# Fitting a minibinder to a DUF3885 protein

How should a small protein meet a surface where aromatic rings and aliphatic side chains lie among charges of both signs? Covering nonpolar groups is generally favorable, but a polar group that loses its water needs a new partner. This is the problem posed by a site on a DUF3885 domain-containing protein from Burkholderiales.

Target sequence: MKQTKASAEWSKNFPNAAPAGFLCRDAYADRWLRIHSLPESKRYAESESERLELLRRHNTVASDILGEDSDCILFLGQFGSDKIWQDDLDTPLNGILPVYAMTYEYDDDEWQFFSVPVRWQRARFDDLILAKANDLTGPVMFANTKLGTAYSPYDGGADLFYSMQSNLERAKLNYSAWLSGRDNSL

Starting minibinder, 67 residues: RRLTLREMRALIEKLAPDVDFDDFARRNYREFSGNDDFDEDYDTSSSSPKGYIFLYKLQRAVLELVA

A model of the two together, with the target as the first chain:
Amino acid sequence: MKQTKASAEWSKNFPNAAPAGFLCRDAYADRWLRIHSLPESKRYAESESERLELLRRHNTVASDILGEDSDCILFLGQFGSDKIWQDDLDTPLNGILPVYAMTYEYDDDEWQFFSVPVRWQRARFDDLILAKANDLTGPVMFANTKLGTAYSPYDGGADLFYSMQSNLERAKLNYSAWLSGRDNSL
Amino acid sequence: RRLTLREMRALIEKLAPDVDFDDFARRNYREFSGNDDFDEDYDTSSSSPKGYIFLYKLQRAVLELVA
């Protein structure tokens, strides 16, 4: 299969994993930080005030790790025979049309990833973030391939992948109220 | 888009009411994992690859059942 430009850019920074947060955590554990979307490790927002808090946290960390107005690649995954990103009427992409980027095969399982160049801007991707947080989509990842950083929302939180250890350590301090043990009773 | 567990349960309750959703989910988990230790909250969380994949397979099984 011919290598796409998006796949090549991703692989320069993350050669050992596909562009999905939960596929990157083990391979890049020393670059990884996880925040919770809501107080008390609550997984799903149930009120407007909780949706606003989730979005505030996600937009804060994404703008910090990716850079405001930065050029990124948005990676969108699906598993098996899912067709999540091919139907523009049901996607929370507001007219953005992603194109095939790569296939990832692991242990007889197949993931497909699509990509689109985007400019990261605070609040621009709220519909997508909320859809992923409610389990309505496949994996979502924003990558700044120049900085070598990535942000991936999921239900209950976000995965952050740093290129520089000093930035990771600073994020642990800055977001200390949003960090909690992975041993919560979710 | 994908279906949530709540939506899957509602579909079975409406369209295949003789089937118990919890029993259906547990049987499908056993086929998927070879394991009877099914925890709905942990094993269907899309925050992990195993949970994501099981939720995908369960959705397909539900849609086949009610089709």

All structures here, and all verdicts on whether binding rises, falls or holds, are computed rather than measured. Edited residues always belong to the binder, and each variant is made from, and compared with, the best design so far.

## Variant 1

Does the Tyr56 to Val variant show enhanced affinity over the starting design?

No, its predicted affinity is comparable, and the edit is not kept. In helix 4, Tyr56 rests against target Phe79 and Asp82 and hydrogen-bonds to target Ser81. Valine keeps the packing but loses the hydrogen bonding. New contacts elsewhere, including a hydrogen bond from binder Ser45 to target Asp155, may compensate.

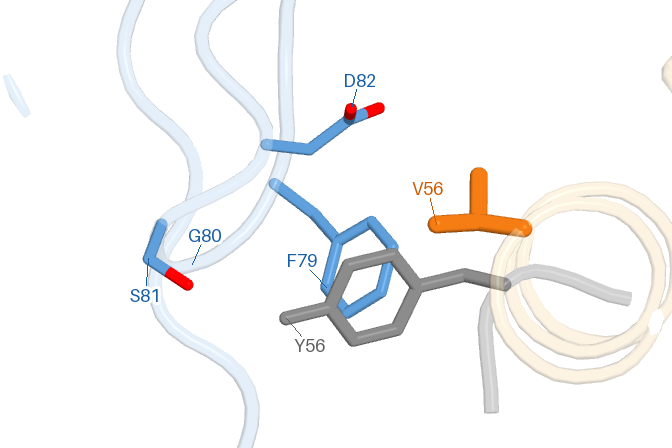
Tyr56 to Val, with the old side chain gray, the new one orange, and target Phe79, Gly80, Ser81 and Asp82 blue. In every panel, a dashed line is a polar contact in that particular model; the text goes by what most predictions agree on, which may be fewer bonds.

## Variant 2

With Arg2 to Gly, Ser47 to Gln and Tyr52 to Glu, would the binder lose grip?

No, its modelled grip stays about the same, so the starting design stands. Gly2 retains a backbone hydrogen bond to target Leu136 but loses arginine's packing. Gln47 gives up backbone hydrogen bonds and lies against target Arg34 and Tyr154. Glu52 keeps only target Phe22 from tyrosine's broad footprint, adding a salt bridge to target Lys132. The binder shifts, perhaps trading one set of interactions for another of similar worth.

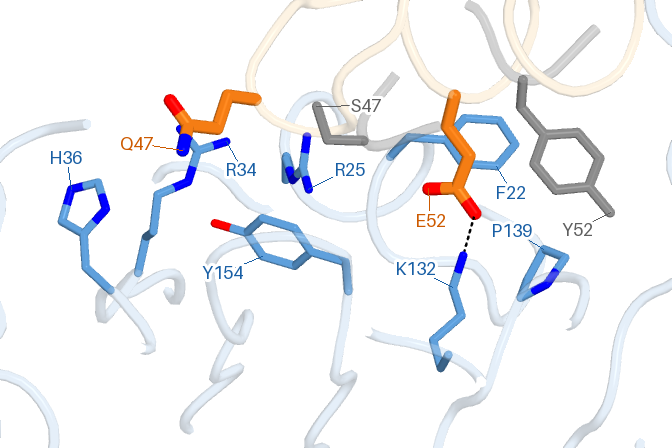
Tyr52 to Glu and Ser47 to Gln, with target Phe22, Arg25, Arg34, Lys132 and Tyr154.

## Variant 3

If only improvements are worth making, does Arg1 to Glu with Pro49 to Val and Tyr56 to Met qualify?

It does not; predicted binding goes down. Beforehand, Arg1 grazes target Leu136, Pro49 meets target Phe22, and Tyr56 engages target Phe79, Ser81 and Asp82. The variant cannot be placed reliably on the target, so contacts cannot tell us which edit is responsible.

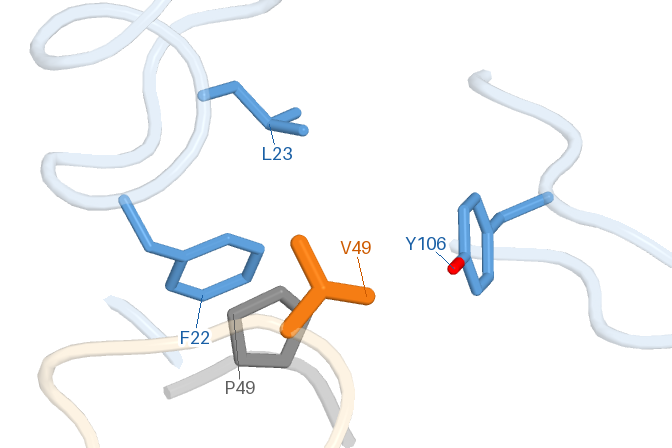
Pro49 to Val, with target Phe22, Leu23 and Tyr106.

## Variant 4

How does the Arg2 to Glu variant bind compared with the best design so far?

It is predicted to bind more weakly. Arg2, in the opening loop, lies against target Ile84 and Leu136 and pairs its backbone with the latter. The glutamate variant has no dependable bound structure. Repulsion from nearby target Asp82 and Asp135 is a plausible cause, consistent with uncharged glycine being tolerated in variant 2.

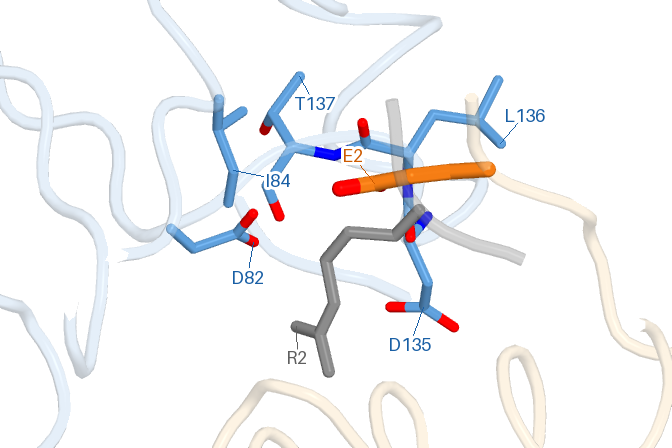
Arg2 to Glu, with target Asp82, Ile84, Asp135 and Leu136.

## Variant 5

Does the Ser46 to Pro variant gain or lose affinity?

It loses predicted affinity. Ser46, in the loop before helix 4, hydrogen-bonds to target Asp135. Proline removes both the hydroxyl and the backbone NH, and restricts the loop's shape. Any of these might matter, but the variant's placement is too uncertain to distinguish them.

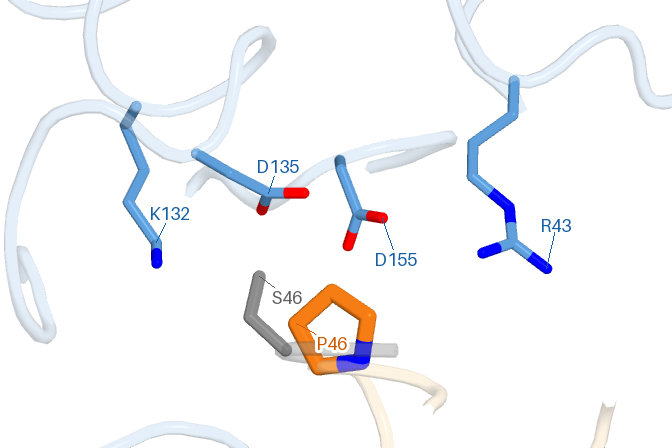
Ser46 to Pro, with target Arg43, Lys132, Asp135 and Asp155.

## Variant 6

Do Ser45 to Asp, Tyr52 to Ile and Tyr56 to Met together enhance affinity?

No, computed affinity is diminished, and no trustworthy bound arrangement emerges. Ser45 lightly contacts target Arg43 and Asp155, so aspartate there could meet both attraction and repulsion. The other edits remove two rings that lie against target Phe79. Lost aromatic packing may contribute, although the effects cannot be separated.

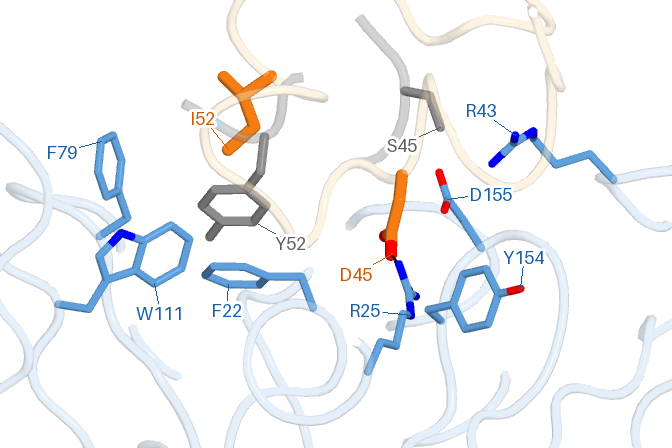
Tyr52 to Ile and Ser45 to Asp, with target Phe22, Arg43, Phe79, Trp111 and Asp155.

## Variant 7

Would Thr4 to Ser, Glu7 to Gln and Ser47 to Gly loosen the binder's grip?

No, its predicted grip tightens greatly, and all three edits are carried forward. Ser4, like threonine, only brushes the target around Leu136, which Gln7 in helix 1 now also grazes. Gly47 loses serine's packing against target Tyr154 but preserves backbone hydrogen bonds to target Arg25 and Asp155. Binder Arg2 additionally reaches target Thr137. Glycine may let the loop bond with less strain, and removing Glu7's charge may suit an acidic neighborhood, but neither effect is isolated.

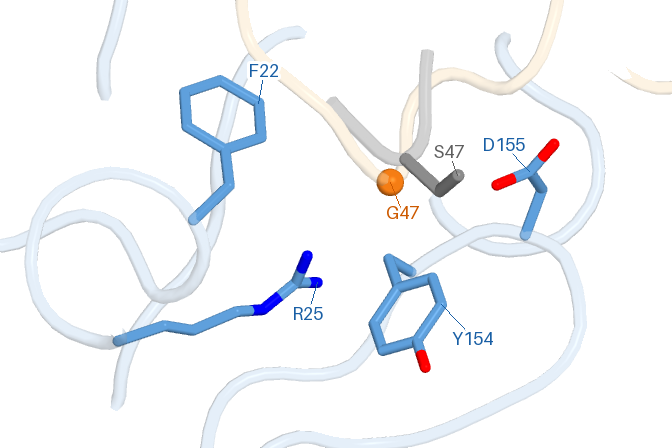
Ser47 to Gly, with target Phe22, Arg25, Tyr154 and Asp155.

## Variant 8

Does Asn28 to Val with Asn35 to Ser and Ser48 to Asn qualify as an improvement?

It does not; predicted binding falls steeply. Positions 28, in helix 2, and 35, in a loop, have no lasting target contact before or after. Asn48 skims target Phe22, as serine does, and also target Arg25. These faint contacts do not explain the loss.

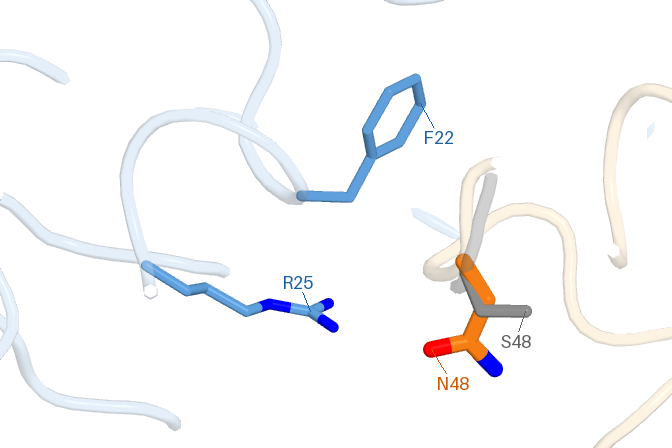
Ser48 to Asn, with target Phe22 and Arg25.

## Variant 9

How does Pro49 to Val, made alone, compare with the best design so far?

The variant binds more tightly in the model, and the edit is kept. Both residues sit at the start of helix 4 against target Phe22, so the partner is unchanged. Branched valine may fit that ring better. The same edit appears in variant 3, showing that a losing combination need not condemn each member.

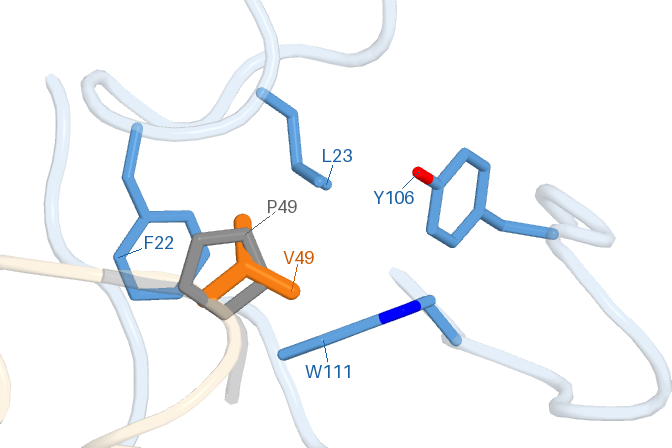
Pro49 to Val, with target Phe22, Leu23, Tyr106 and Trp111.

## Variant 10

Is affinity gained or lost with Arg2 to Lys, Tyr42 to Lys and Tyr52 to Ile?

Predicted affinity is lost. In the best design so far, Arg2 forms a salt bridge with target Asp82; Lys2 pairs with target Asp135 instead and leaves target Ile84. Lys42, in helix 3, loses tyrosine's faint contacts. Ile52 keeps target Phe22 but gives up target Phe79, Trp111, Gly138 and Pro139, and the binder shifts. Reduced packing may contribute, though variant 2 tolerates a similar loss alongside different edits.

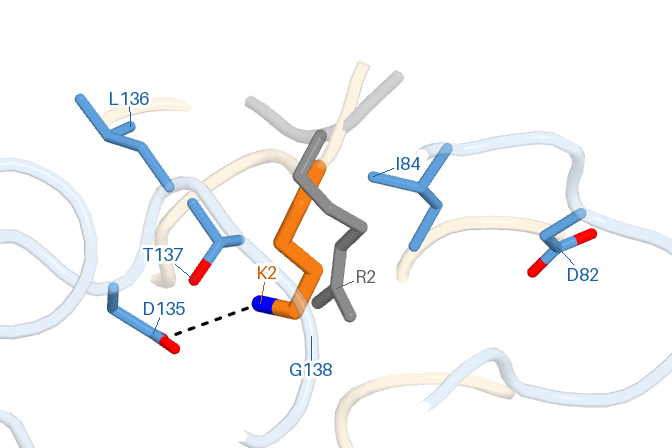
Arg2 to Lys, with target Asp82, Ile84, Asp135, Leu136 and Thr137.

## Variant 11

Is affinity enhanced by Gly47 to Ser, Val49 to Leu and Tyr56 to Val?

No, computed affinity is greatly diminished. Ser47 regains target Tyr154 but loses the backbone hydrogen bond to target Asp155. Leu49 reaches beyond target Phe22 to Tyr106 and Trp111, while Val56 retains only target Phe79. Since Val56 is tolerated in variant 1, suspicion falls on the loss of glycine or on leucine's bulk. Touching more residues does not guarantee a better fit.

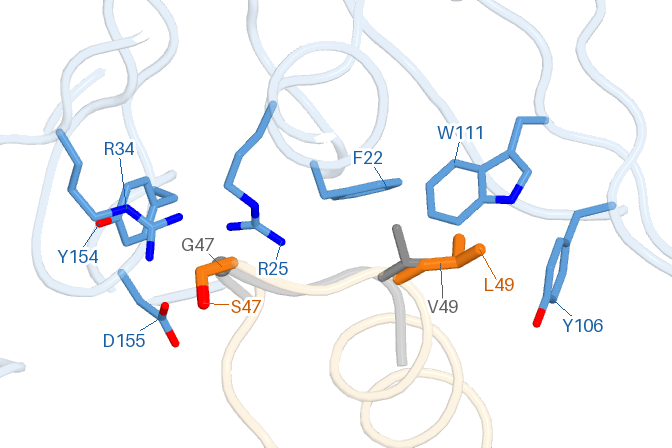
Gly47 to Ser and Val49 to Leu, with target Phe22, Arg25, Tyr106, Trp111, Tyr154 and Asp155.

## Variant 12

If the Ser46 to Ala variant were made, would it lose grip?

No, its grip is expected to tighten, and the edit is carried forward. Alanine gives up serine's hydrogen bonds to target Lys132 and Asp135 while keeping the backbone bond to target Asp155. Those side-chain bonds may not repay the cost of stripping water from the hydroxyl. This suggests that proline's trouble in variant 5 lies in its backbone.

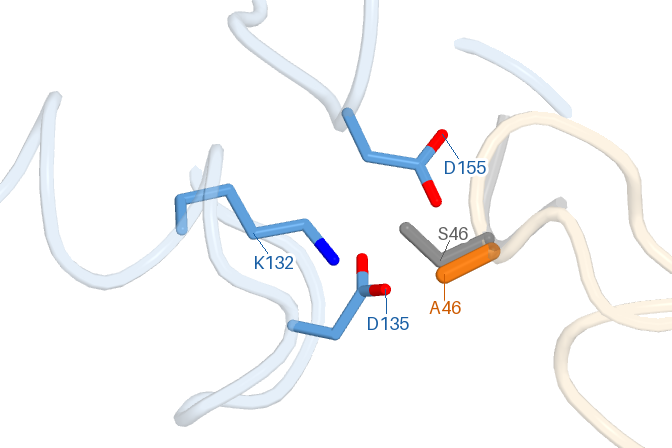
Ser46 to Ala, with target Lys132, Asp135 and Asp155.

## Variant 13

On a budget reserved for improvements, does Tyr42 to Asp with Ser48 to Asn and Tyr56 to Val qualify?

It does not; predicted binding is essentially flat, and none is kept. Asp42 loses tyrosine's contact with target Ser185, while position 48 goes from glancing contacts to resting against target Leu186. Val56 again holds only target Phe79, supporting the idea that bonding to target Ser81 is dispensable. Asn48 is tolerated here, so it may not be the cause of the fall in variant 8.

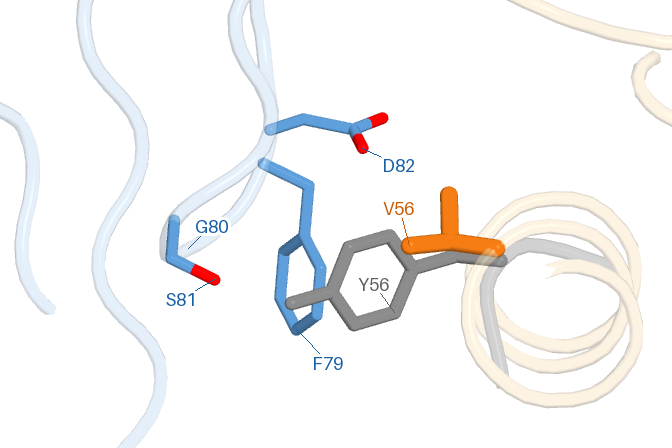
Tyr56 to Val, with target Phe79, Gly80, Ser81 and Asp82.

## Variant 14

How does a variant with Arg6 to Lys, Gly47 to Pro and Arg60 to Glu bind?

It is predicted to bind far more weakly, with no well-defined position on the target. Beforehand, Arg6 has no consistent target contact and Arg60 only grazes target Ser81, whereas the Gly47 backbone bonds to target Arg25 and Asp155. Rigid proline, lacking an NH, is the likeliest culprit, though it is not tested alone.

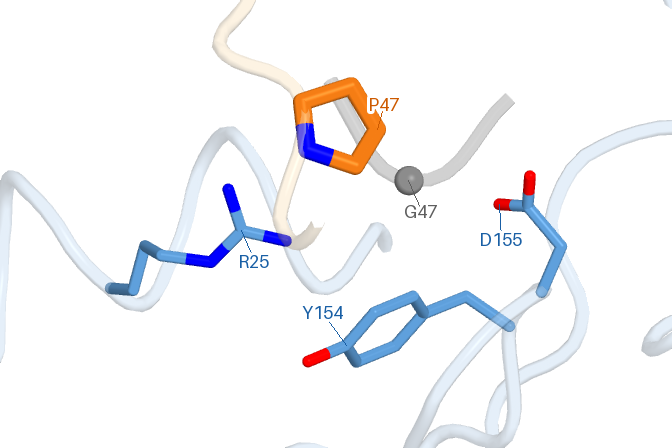
Gly47 to Pro, with target Arg25, Tyr154 and Asp155.

## Variant 15

Does the Arg1 to Tyr variant gain or lose affinity?

It loses a great deal of predicted affinity. Arg1 only brushes target Lys83 and Ile84, and Tyr1 only brushes target Leu136. Farther away, binder Gly47 exchanges its bond to target Asp155 for one to Arg34, binder Thr44 bonds to target Arg43, and binder Tyr52 leaves target Phe79. This rearrangement may underlie the loss, but the local contacts do not explain how it arises.

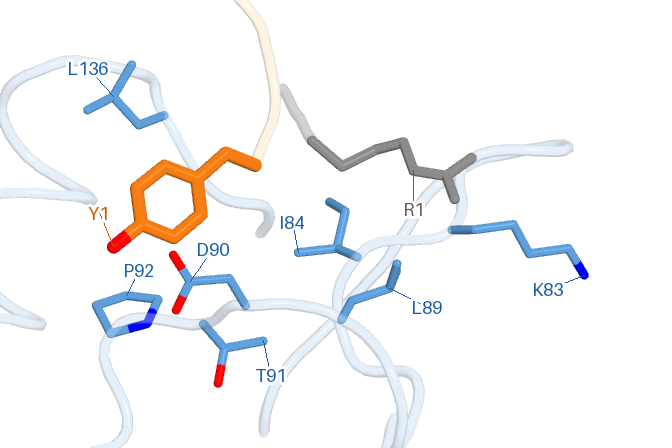
Arg1 to Tyr, with target Lys83, Ile84, Asp90 and Leu136.

## What this target wants from a binder

The best design overall is variant 12, predicted to bind far better than the start. It carries Thr4 to Ser, Glu7 to Gln, Ser46 to Ala, Ser47 to Gly and Pro49 to Val.

Final sequence: RRLSLRQMRALIEKLAPDVDFDDFARRNYREFSGNDDFDEDYDTSAGSVKGYIFLYKLQRAVLELVA

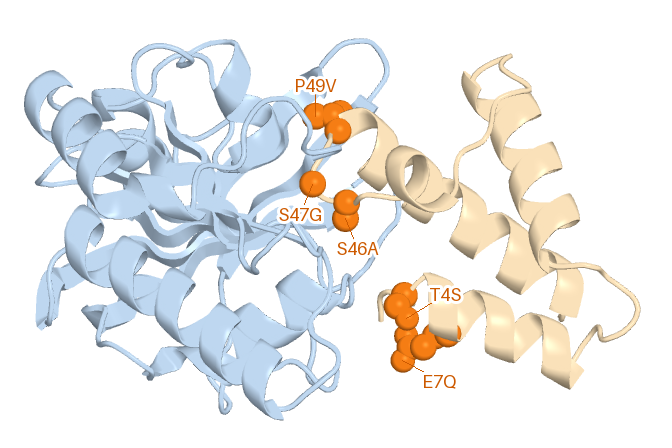
The final complex, with the target pale blue, the binder pale orange, and side chains that differ from the start as orange spheres.

The predictions favor a binder loop that meets the target's charges through its backbone. Small residues suit it: Ala46 bonds to target Asp155, and Gly47 to target Arg25 and Asp155, although glycine's benefit is seen only alongside Ser4 and Gln7.

Along helix 4, they favor nonpolar packing. Val49 meets target Phe22, Tyr52 spans target Phe22, Phe79 and Trp111, and Ile53, never edited, shares the latter two. Position 56 covers target Phe79 with either tyrosine or valine. At the binder's amino terminus, they favor keeping both arginines, with Arg2 pairing with target Asp82 and lying across target Ile84, Leu136 and Thr137.

Single edits argue against tyrosine at binder position 1, glutamate at 2 and proline at 46. Proline or a return to serine at 47, leucine at 49 and isoleucine at 52 also look unfavorable in the predictions, but that evidence comes only from combined edits.